User: The target is mitochondrial glutaredoxin-2: MGSQSTKIVRTTKMASSADVQLFIKKAVTDNKVVVFSKSYCPYCTMAKEVFQKVKQPMTVIELDERDDGAVIQDTLAQMTGFRTVPQVFINGNCVGGGTDVKALYSSGKLEPMLIG

The starting nanobody is: QVQLVESGGGLVQAGGSLRLSCAASGFTRGIYTMAWFRRAPGKEREFVAAILLVLGITYYADSVKGRFTISRDHAKNTVSLQMNSLRPEDTAVYYCAASETPSRDYYDESTYDYWGQGTRVTVSA

Backbone model:
């Protein structure tokens, strides 16, 4: 009745793990601070507020507002070893989630990472 | 205690290949970046290659781009440098370095916290 075409069509352009890996790598290479986020997540808000406080521009990728968000999250989990959001990158390096960003800020370690 | 141990150096003819390895141990925190630097006789130490360990993003000095490949072992804080099409100018002591701090200045030796003792590579004409 159309079930075969439905199974085939919806796994579009950025559905492959290889394509999503390239997207993630390019995002974190092109931008100093990248936050993979969900718009409703309190820990994501926590991370964003830290960067706002230190006046650091950030690139936010809201996974819940993208059709490929689930594939990106799965791919991040494979690459970073954790699935939760936020996943925060500074200078291409994963520094963890919201609590990790707050800890870096509270200890005075965050701002030196942003220079350079 | 933190240790970086290089291996794989030796004598090779021009045009040949060598594979260097660097194993990191004793870290109580994660390592963000590992890199190779080299020092030729009478010259300053210079950047060769770096890898950001989580995503595997790599960077190369222009002089080695296309000939050298840095890669990581999936399960460990171990990196390798595959050196192909070697030239006499690649003769140097090669040092492994590691950083516990994320930094965009991967080419700057001052950003690396730990260093190995080096492994000698000699490329004969």

Reply: All structures and effects discussed here come from computational prediction, not measurement, and real binding may differ.

User: Numbering each chain sequentially, what does T33F do in the nanobody?

Reply: T33F is expected to reduce affinity sharply. Thr33 in CDR1 only grazes target Asn93, and with phenylalanine no reliable binding pose emerges. There may be too little room for the ring.

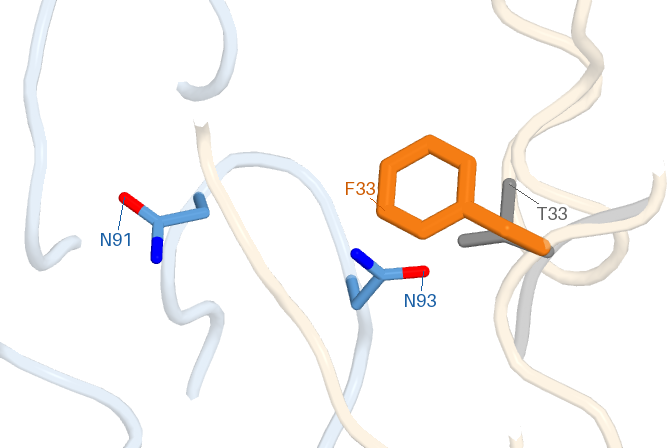
T33F overlaid on the parent's pose near target Asn91 and Asn93, with the old side chain gray, the new one orange and target residues blue. The close-ups each come from a single predicted structure, whose polar contacts are dashed; the description keeps to bonds found in a majority of the models.

User: What about Y32R next door?

Reply: Y32R is expected to reduce affinity. The binder's Tyr32 rests against target Asn93 and Val95, a surface that probably suits a flat ring better than a flexible, charged chain. The arginine variant cannot be placed with confidence.

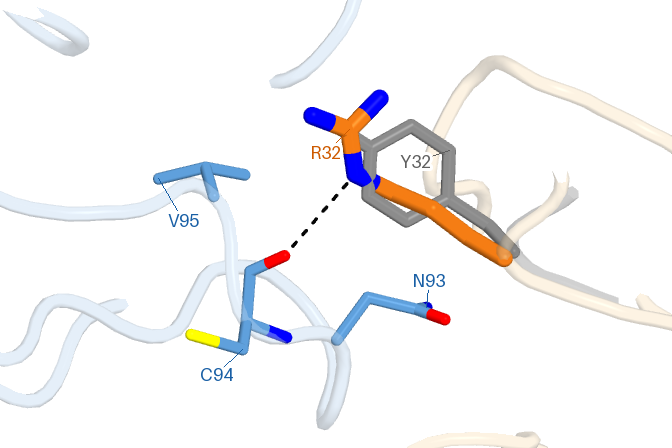
Y32R beside target Asn93, Cys94 and Val95.

User: And L55I?

Reply: Reduced affinity is expected for L55I too. Leu55 in CDR2 nestles against target Val28, Met79 and Phe89, while its backbone hydrogen-bonds to target Lys25. Isoleucine is similarly hydrophobic but branches nearer the backbone, and its pose is uncertain, suggesting that shape matters here.

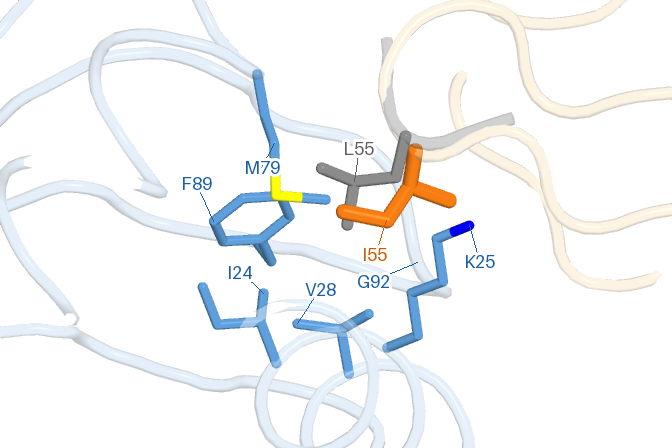
L55I among target Lys25, Val28, Met79 and Phe89.

User: How does L52Y+G56E+E100R fare?

Reply: This combination is expected to enhance affinity and becomes the parent sequence. In CDR2, Tyr52 keeps leucine's contact with target Gly92 and adds Asn93. Unlike glycine, Glu56 brushes target Lys25, possibly offering some charge attraction. Position 100 in CDR3 has no persistent contact before or after. This variant alone cannot assign the credit.

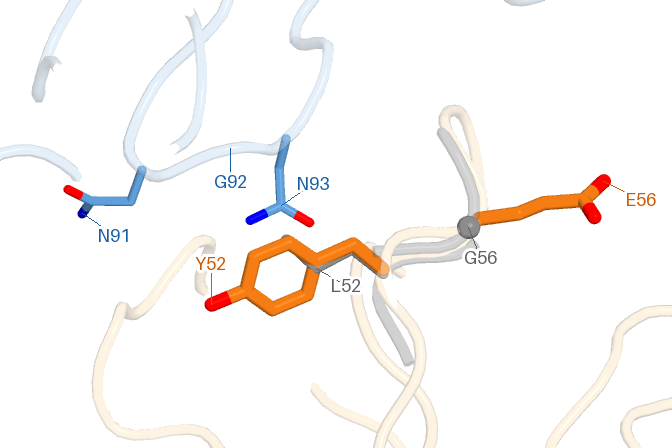
L52Y+G56E with target Asn91, Gly92 and Asn93.

User: What happens with T111I?

Reply: T111I is expected to enhance affinity, so it joins the parent sequence. Neither threonine nor isoleucine at this CDR3 position consistently touches the target, leaving the gain unexplained by contacts.

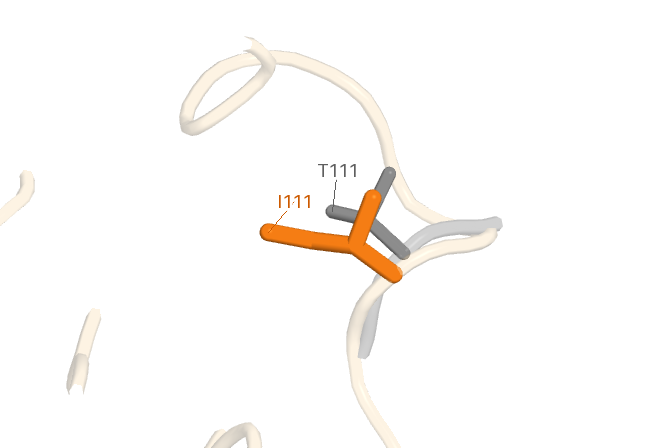
T111I, with no target residue near enough to draw.

User: What if R100E restores the glutamate?

Reply: That reversal is expected to reduce affinity, so Arg100 stays. In the current parent it skims target Met113, whereas glutamate makes no lasting contact. Arg100 therefore probably contributed to the combination's gain, though so light a touch hardly explains why.

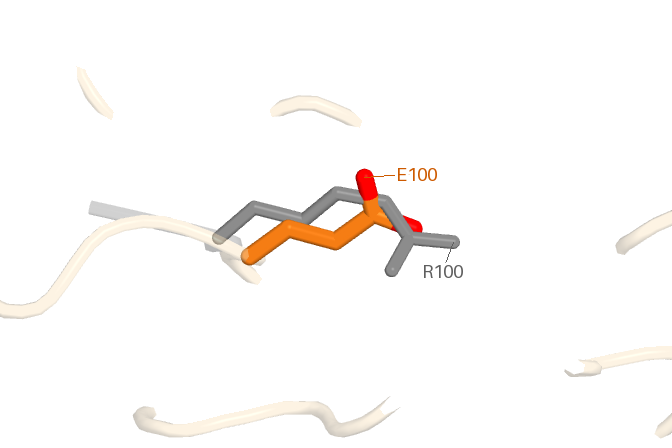
R100E, with no target residue within drawing range.

User: And restoring leucine with Y52L?

Reply: Y52L is expected to leave affinity about the same. Both side chains lie against target Gly92 and Asn93 in this background, so the ring appears dispensable. The parent sequence keeps Tyr52.

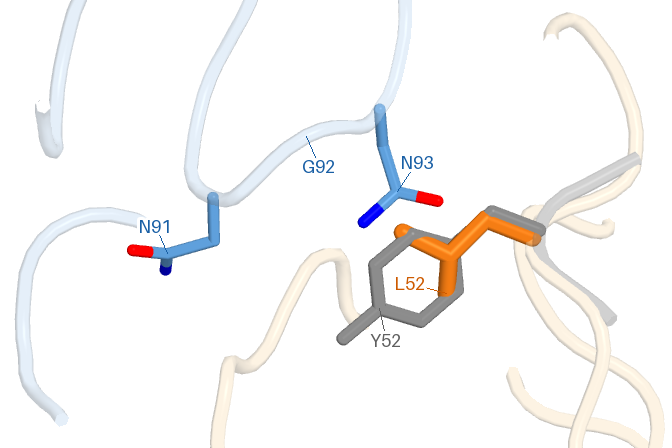
Y52L next to target Asn91, Gly92 and Asn93.

User: What does Y32N do?

Reply: A large reduction in affinity is expected from Y32N. The binder's Tyr32 now reaches target Met113 as well as Asn93 and Val95. Small, polar asparagine probably cannot cover that partly hydrophobic patch, and no dependable pose results.

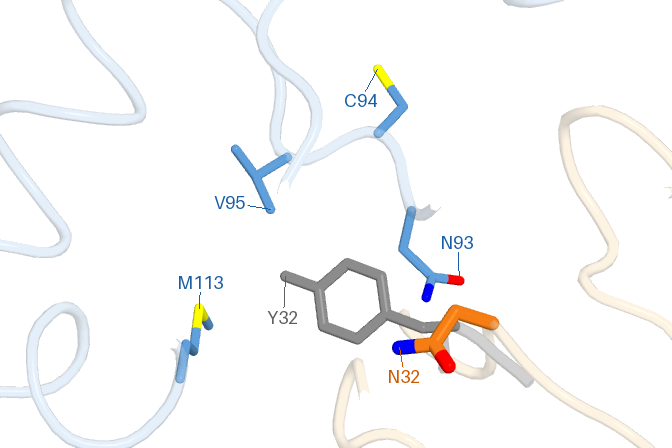
Y32N facing target Asn93, Val95 and Met113.

User: How about Y32K+V54I+P102D?

Reply: Together they are expected to reduce affinity greatly, leaving the pose unresolved. In the parent, CDR2's Val54 meets target Thr80 and Cys94. CDR3's Pro102 sits against target Ile90, Asn93 and Met113, with a backbone hydrogen bond to Asn91. Charges replacing Tyr32 and Pro102 may suit their hydrophobic neighbors poorly, but no single change is isolated.

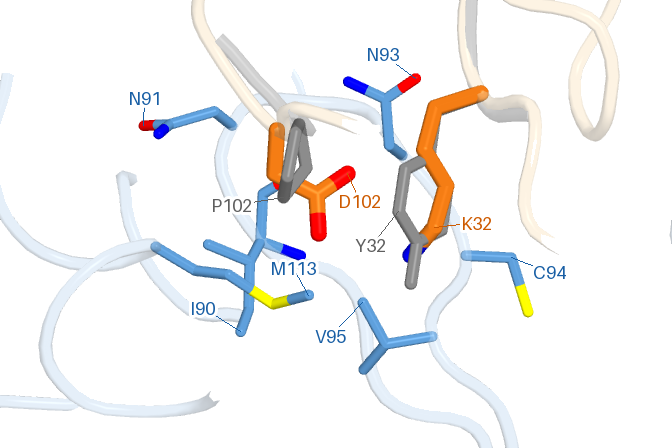
Y32K+P102D overlaid on the parent's pose near target Ile90, Asn93, Val95 and Met113.

User: What is predicted for Y52T+I57Q+R100G?

Reply: This variant is expected to reduce affinity substantially, and its placement is uncertain. The parent's Ile57, in CDR2, leans on target Lys25 and Thr29. Polar glutamine might pack less well there, although shrinking the binder's Tyr52 and losing Arg100 could also contribute.

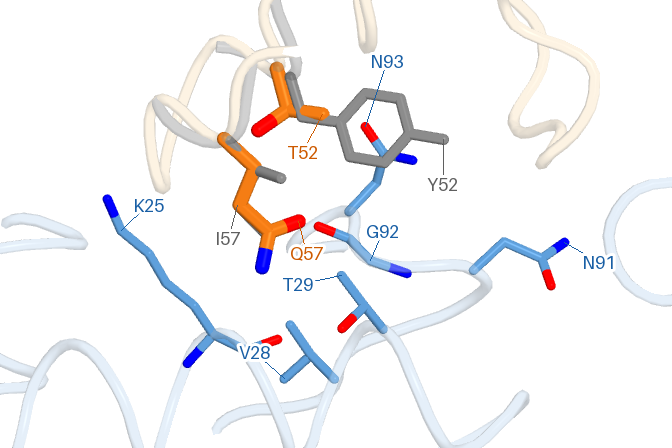
Y52T+I57Q superimposed on the parent's pose by target Lys25, Thr29, Gly92 and Asn93.

User: And T33S+Y52R+V54Q?

Reply: Strongly reduced affinity is expected, with no trustworthy pose. Arginine brings charge where the binder's Tyr52 meets target Gly92 and Asn93, and glutamine may be too long or polar for valine's place by target Thr80 and Cys94. Their effects cannot be separated from serine's.

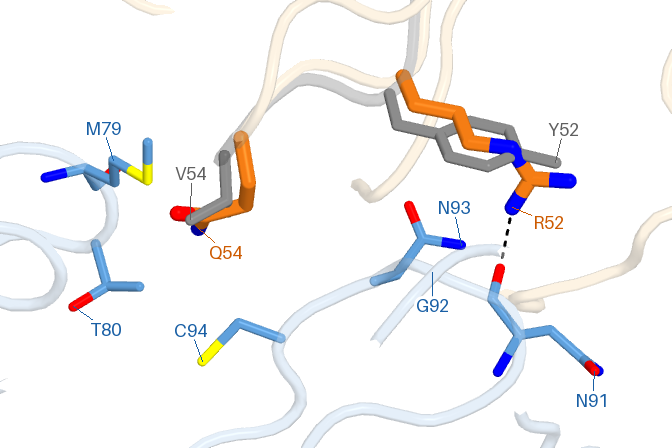
Y52R+V54Q near target Thr80, Gly92, Asn93 and Cys94.

User: What comes of E56D+I57M+R104N?

Reply: These changes are expected to reduce affinity markedly. Arg104 in CDR3 both presses against target Asn91 and hydrogen-bonds to it, and asparagine may fall short. The two binder residues by target Lys25 also change, and without a credible pose the cause stays open.

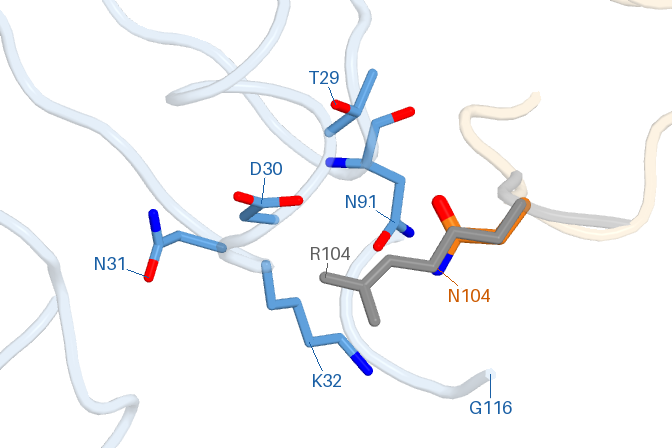
R104N laid onto the parent's pose near target Lys32, Asn91 and Gly116.

User: What about Y32F+Y52R+E56G?

Reply: The trio is expected to reduce affinity steeply, and no clear binding arrangement emerges. Phenylalanine keeps the ring facing target Val95 and Met113, but the missing hydroxyl need not be responsible: the binder also gains arginine by target Gly92 and loses glutamate by target Lys25.

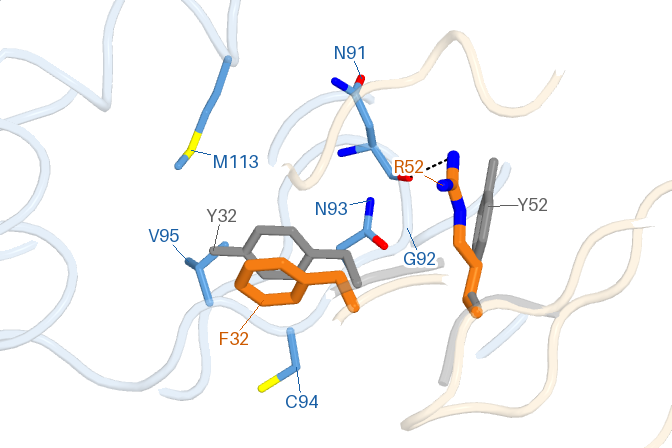
Y32F+Y52R alongside target Gly92, Asn93, Val95 and Met113.

User: How does Y32H+Y52L+P102G compare?

Reply: It is expected to reduce affinity greatly. The binder's His32 retains target Asn93 and Val95 but loses Met113. Gly102 makes backbone hydrogen bonds to target Asn91 and Asn93, yet gives up proline's packing against Ile90, Asn93 and Met113. Since Y52L preserves its contacts and is neutral alone, lost packing at binder positions 32 and 102 is the likely cause.

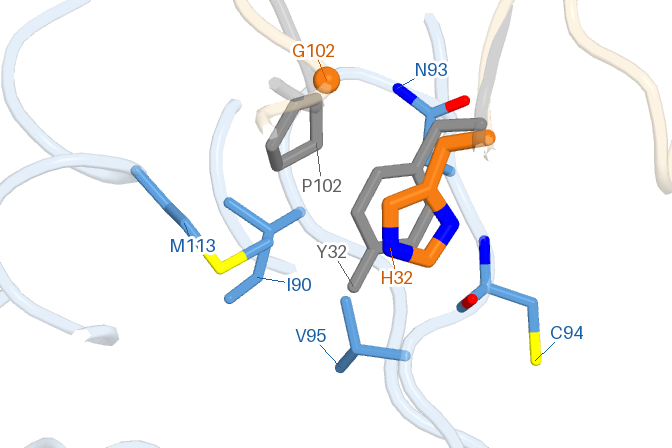
Y32H+P102G with target Ile90, Asn93, Val95 and Met113.

User: And Y32E+L55I+R104K?

Reply: A severe reduction in affinity is expected, with the pose in doubt. L55I is already unfavorable alone in the starting sequence. Glutamate beside target Val95 and Met113 may add to the cost, as may lysine's more limited hydrogen bonding to target Asn91.

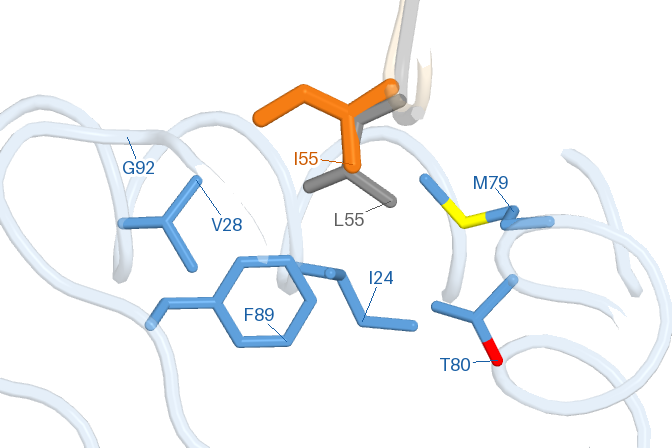
L55I surrounded by target Val28, Met79 and Phe89.

User: What does Y32K+Y52M+V54T give?

Reply: This set is expected to reduce affinity heavily and yields no convincing pose. The binder loses both tyrosine rings around target Asn93, while threonine puts a hydroxyl where valine meets target Thr80 and Cys94. Any of these could weaken packing.

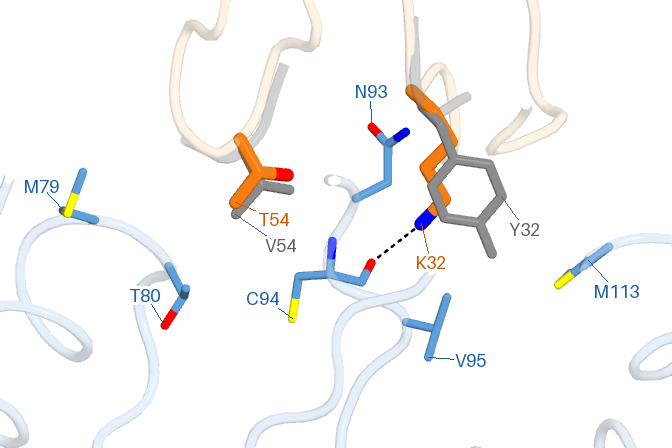
Y32K+V54T by target Thr80, Cys94, Val95 and Met113.

User: What is the effect of S110E?

Reply: Affinity is expected to stay essentially unchanged with S110E. Neither residue at this CDR3 position steadily engages the target, which may explain the tolerance. The parent sequence retains serine.

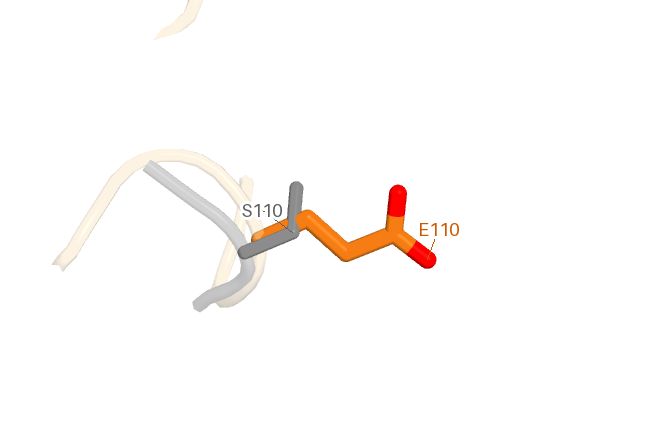
S110E, with no target residue close enough to show.

User: And I57E?

Reply: I57E is expected to reduce affinity sharply, with no reliable pose. Although glutamate might seem a partner for target Lys25, the binder's Ile57 probably uses the nonpolar parts of that lysine and of target Thr29. A nearby positive charge does not guarantee that an acid fits.

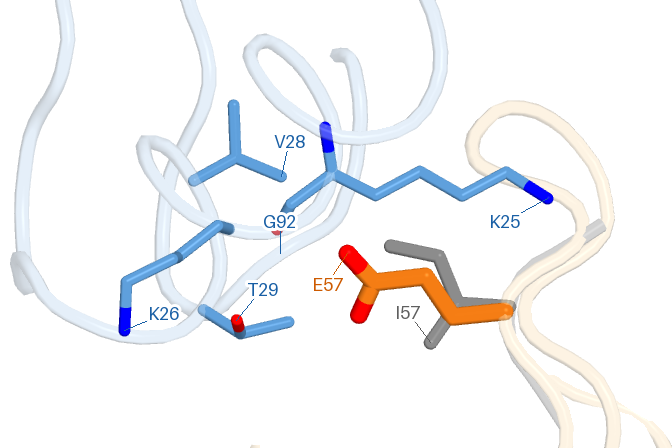
I57E overlaid on the parent's pose near target Lys25, Val28 and Thr29.

User: Which sequence is best overall?

Reply: The best carries L52Y+G56E+E100R+T111I: QVQLVESGGGLVQAGGSLRLSCAASGFTRGIYTMAWFRRAPGKEREFVAAIYLVLEITYYADSVKGRFTISRDHAKNTVSLQMNSLRPEDTAVYYCAASRTPSRDYYDESIYDYWGQGTRVTVSA

Its predicted affinity is far better than the starting nanobody's, with moderate confidence in the modelled interface.

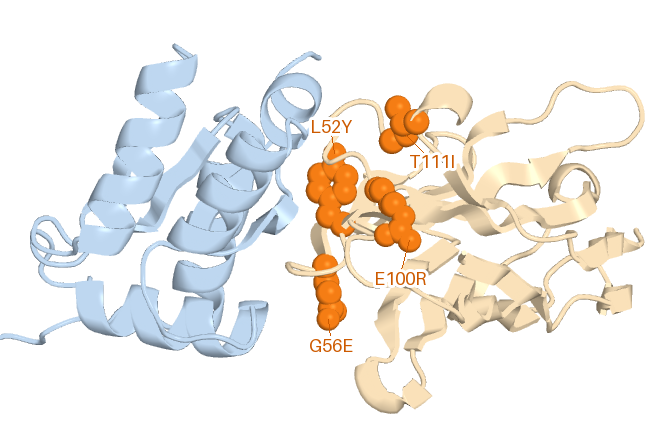
The whole complex, with the target pale blue, the binder pale orange and the side chains of L52Y+G56E+E100R+T111I as orange spheres.

User: What does this target want from a binder?

Reply: The predictions favor well-shaped, largely nonpolar packing. Single changes give the clearest support to the binder's aromatic Tyr32 against target Asn93, Val95 and Met113, its Leu55 against target Val28, Met79 and Phe89, and its hydrophobic Ile57 against target Lys25 and Thr29.

They also favor keeping the binder's compact Val54 by target Thr80 and Cys94, Pro102 by target Ile90 and Met113, and Arg104 hydrogen-bonded to target Asn91, though these are changed only in combinations. Binder position 52 accepts tyrosine or leucine, and 110 accepts serine or glutamate. Arg100 and Ile111 are preferred for reasons the contacts leave unclear.

The predictions argue against bulky phenylalanine at binder position 33, arginine or asparagine at 32, glutamate at 57, and even the conservative switch to isoleucine at 55.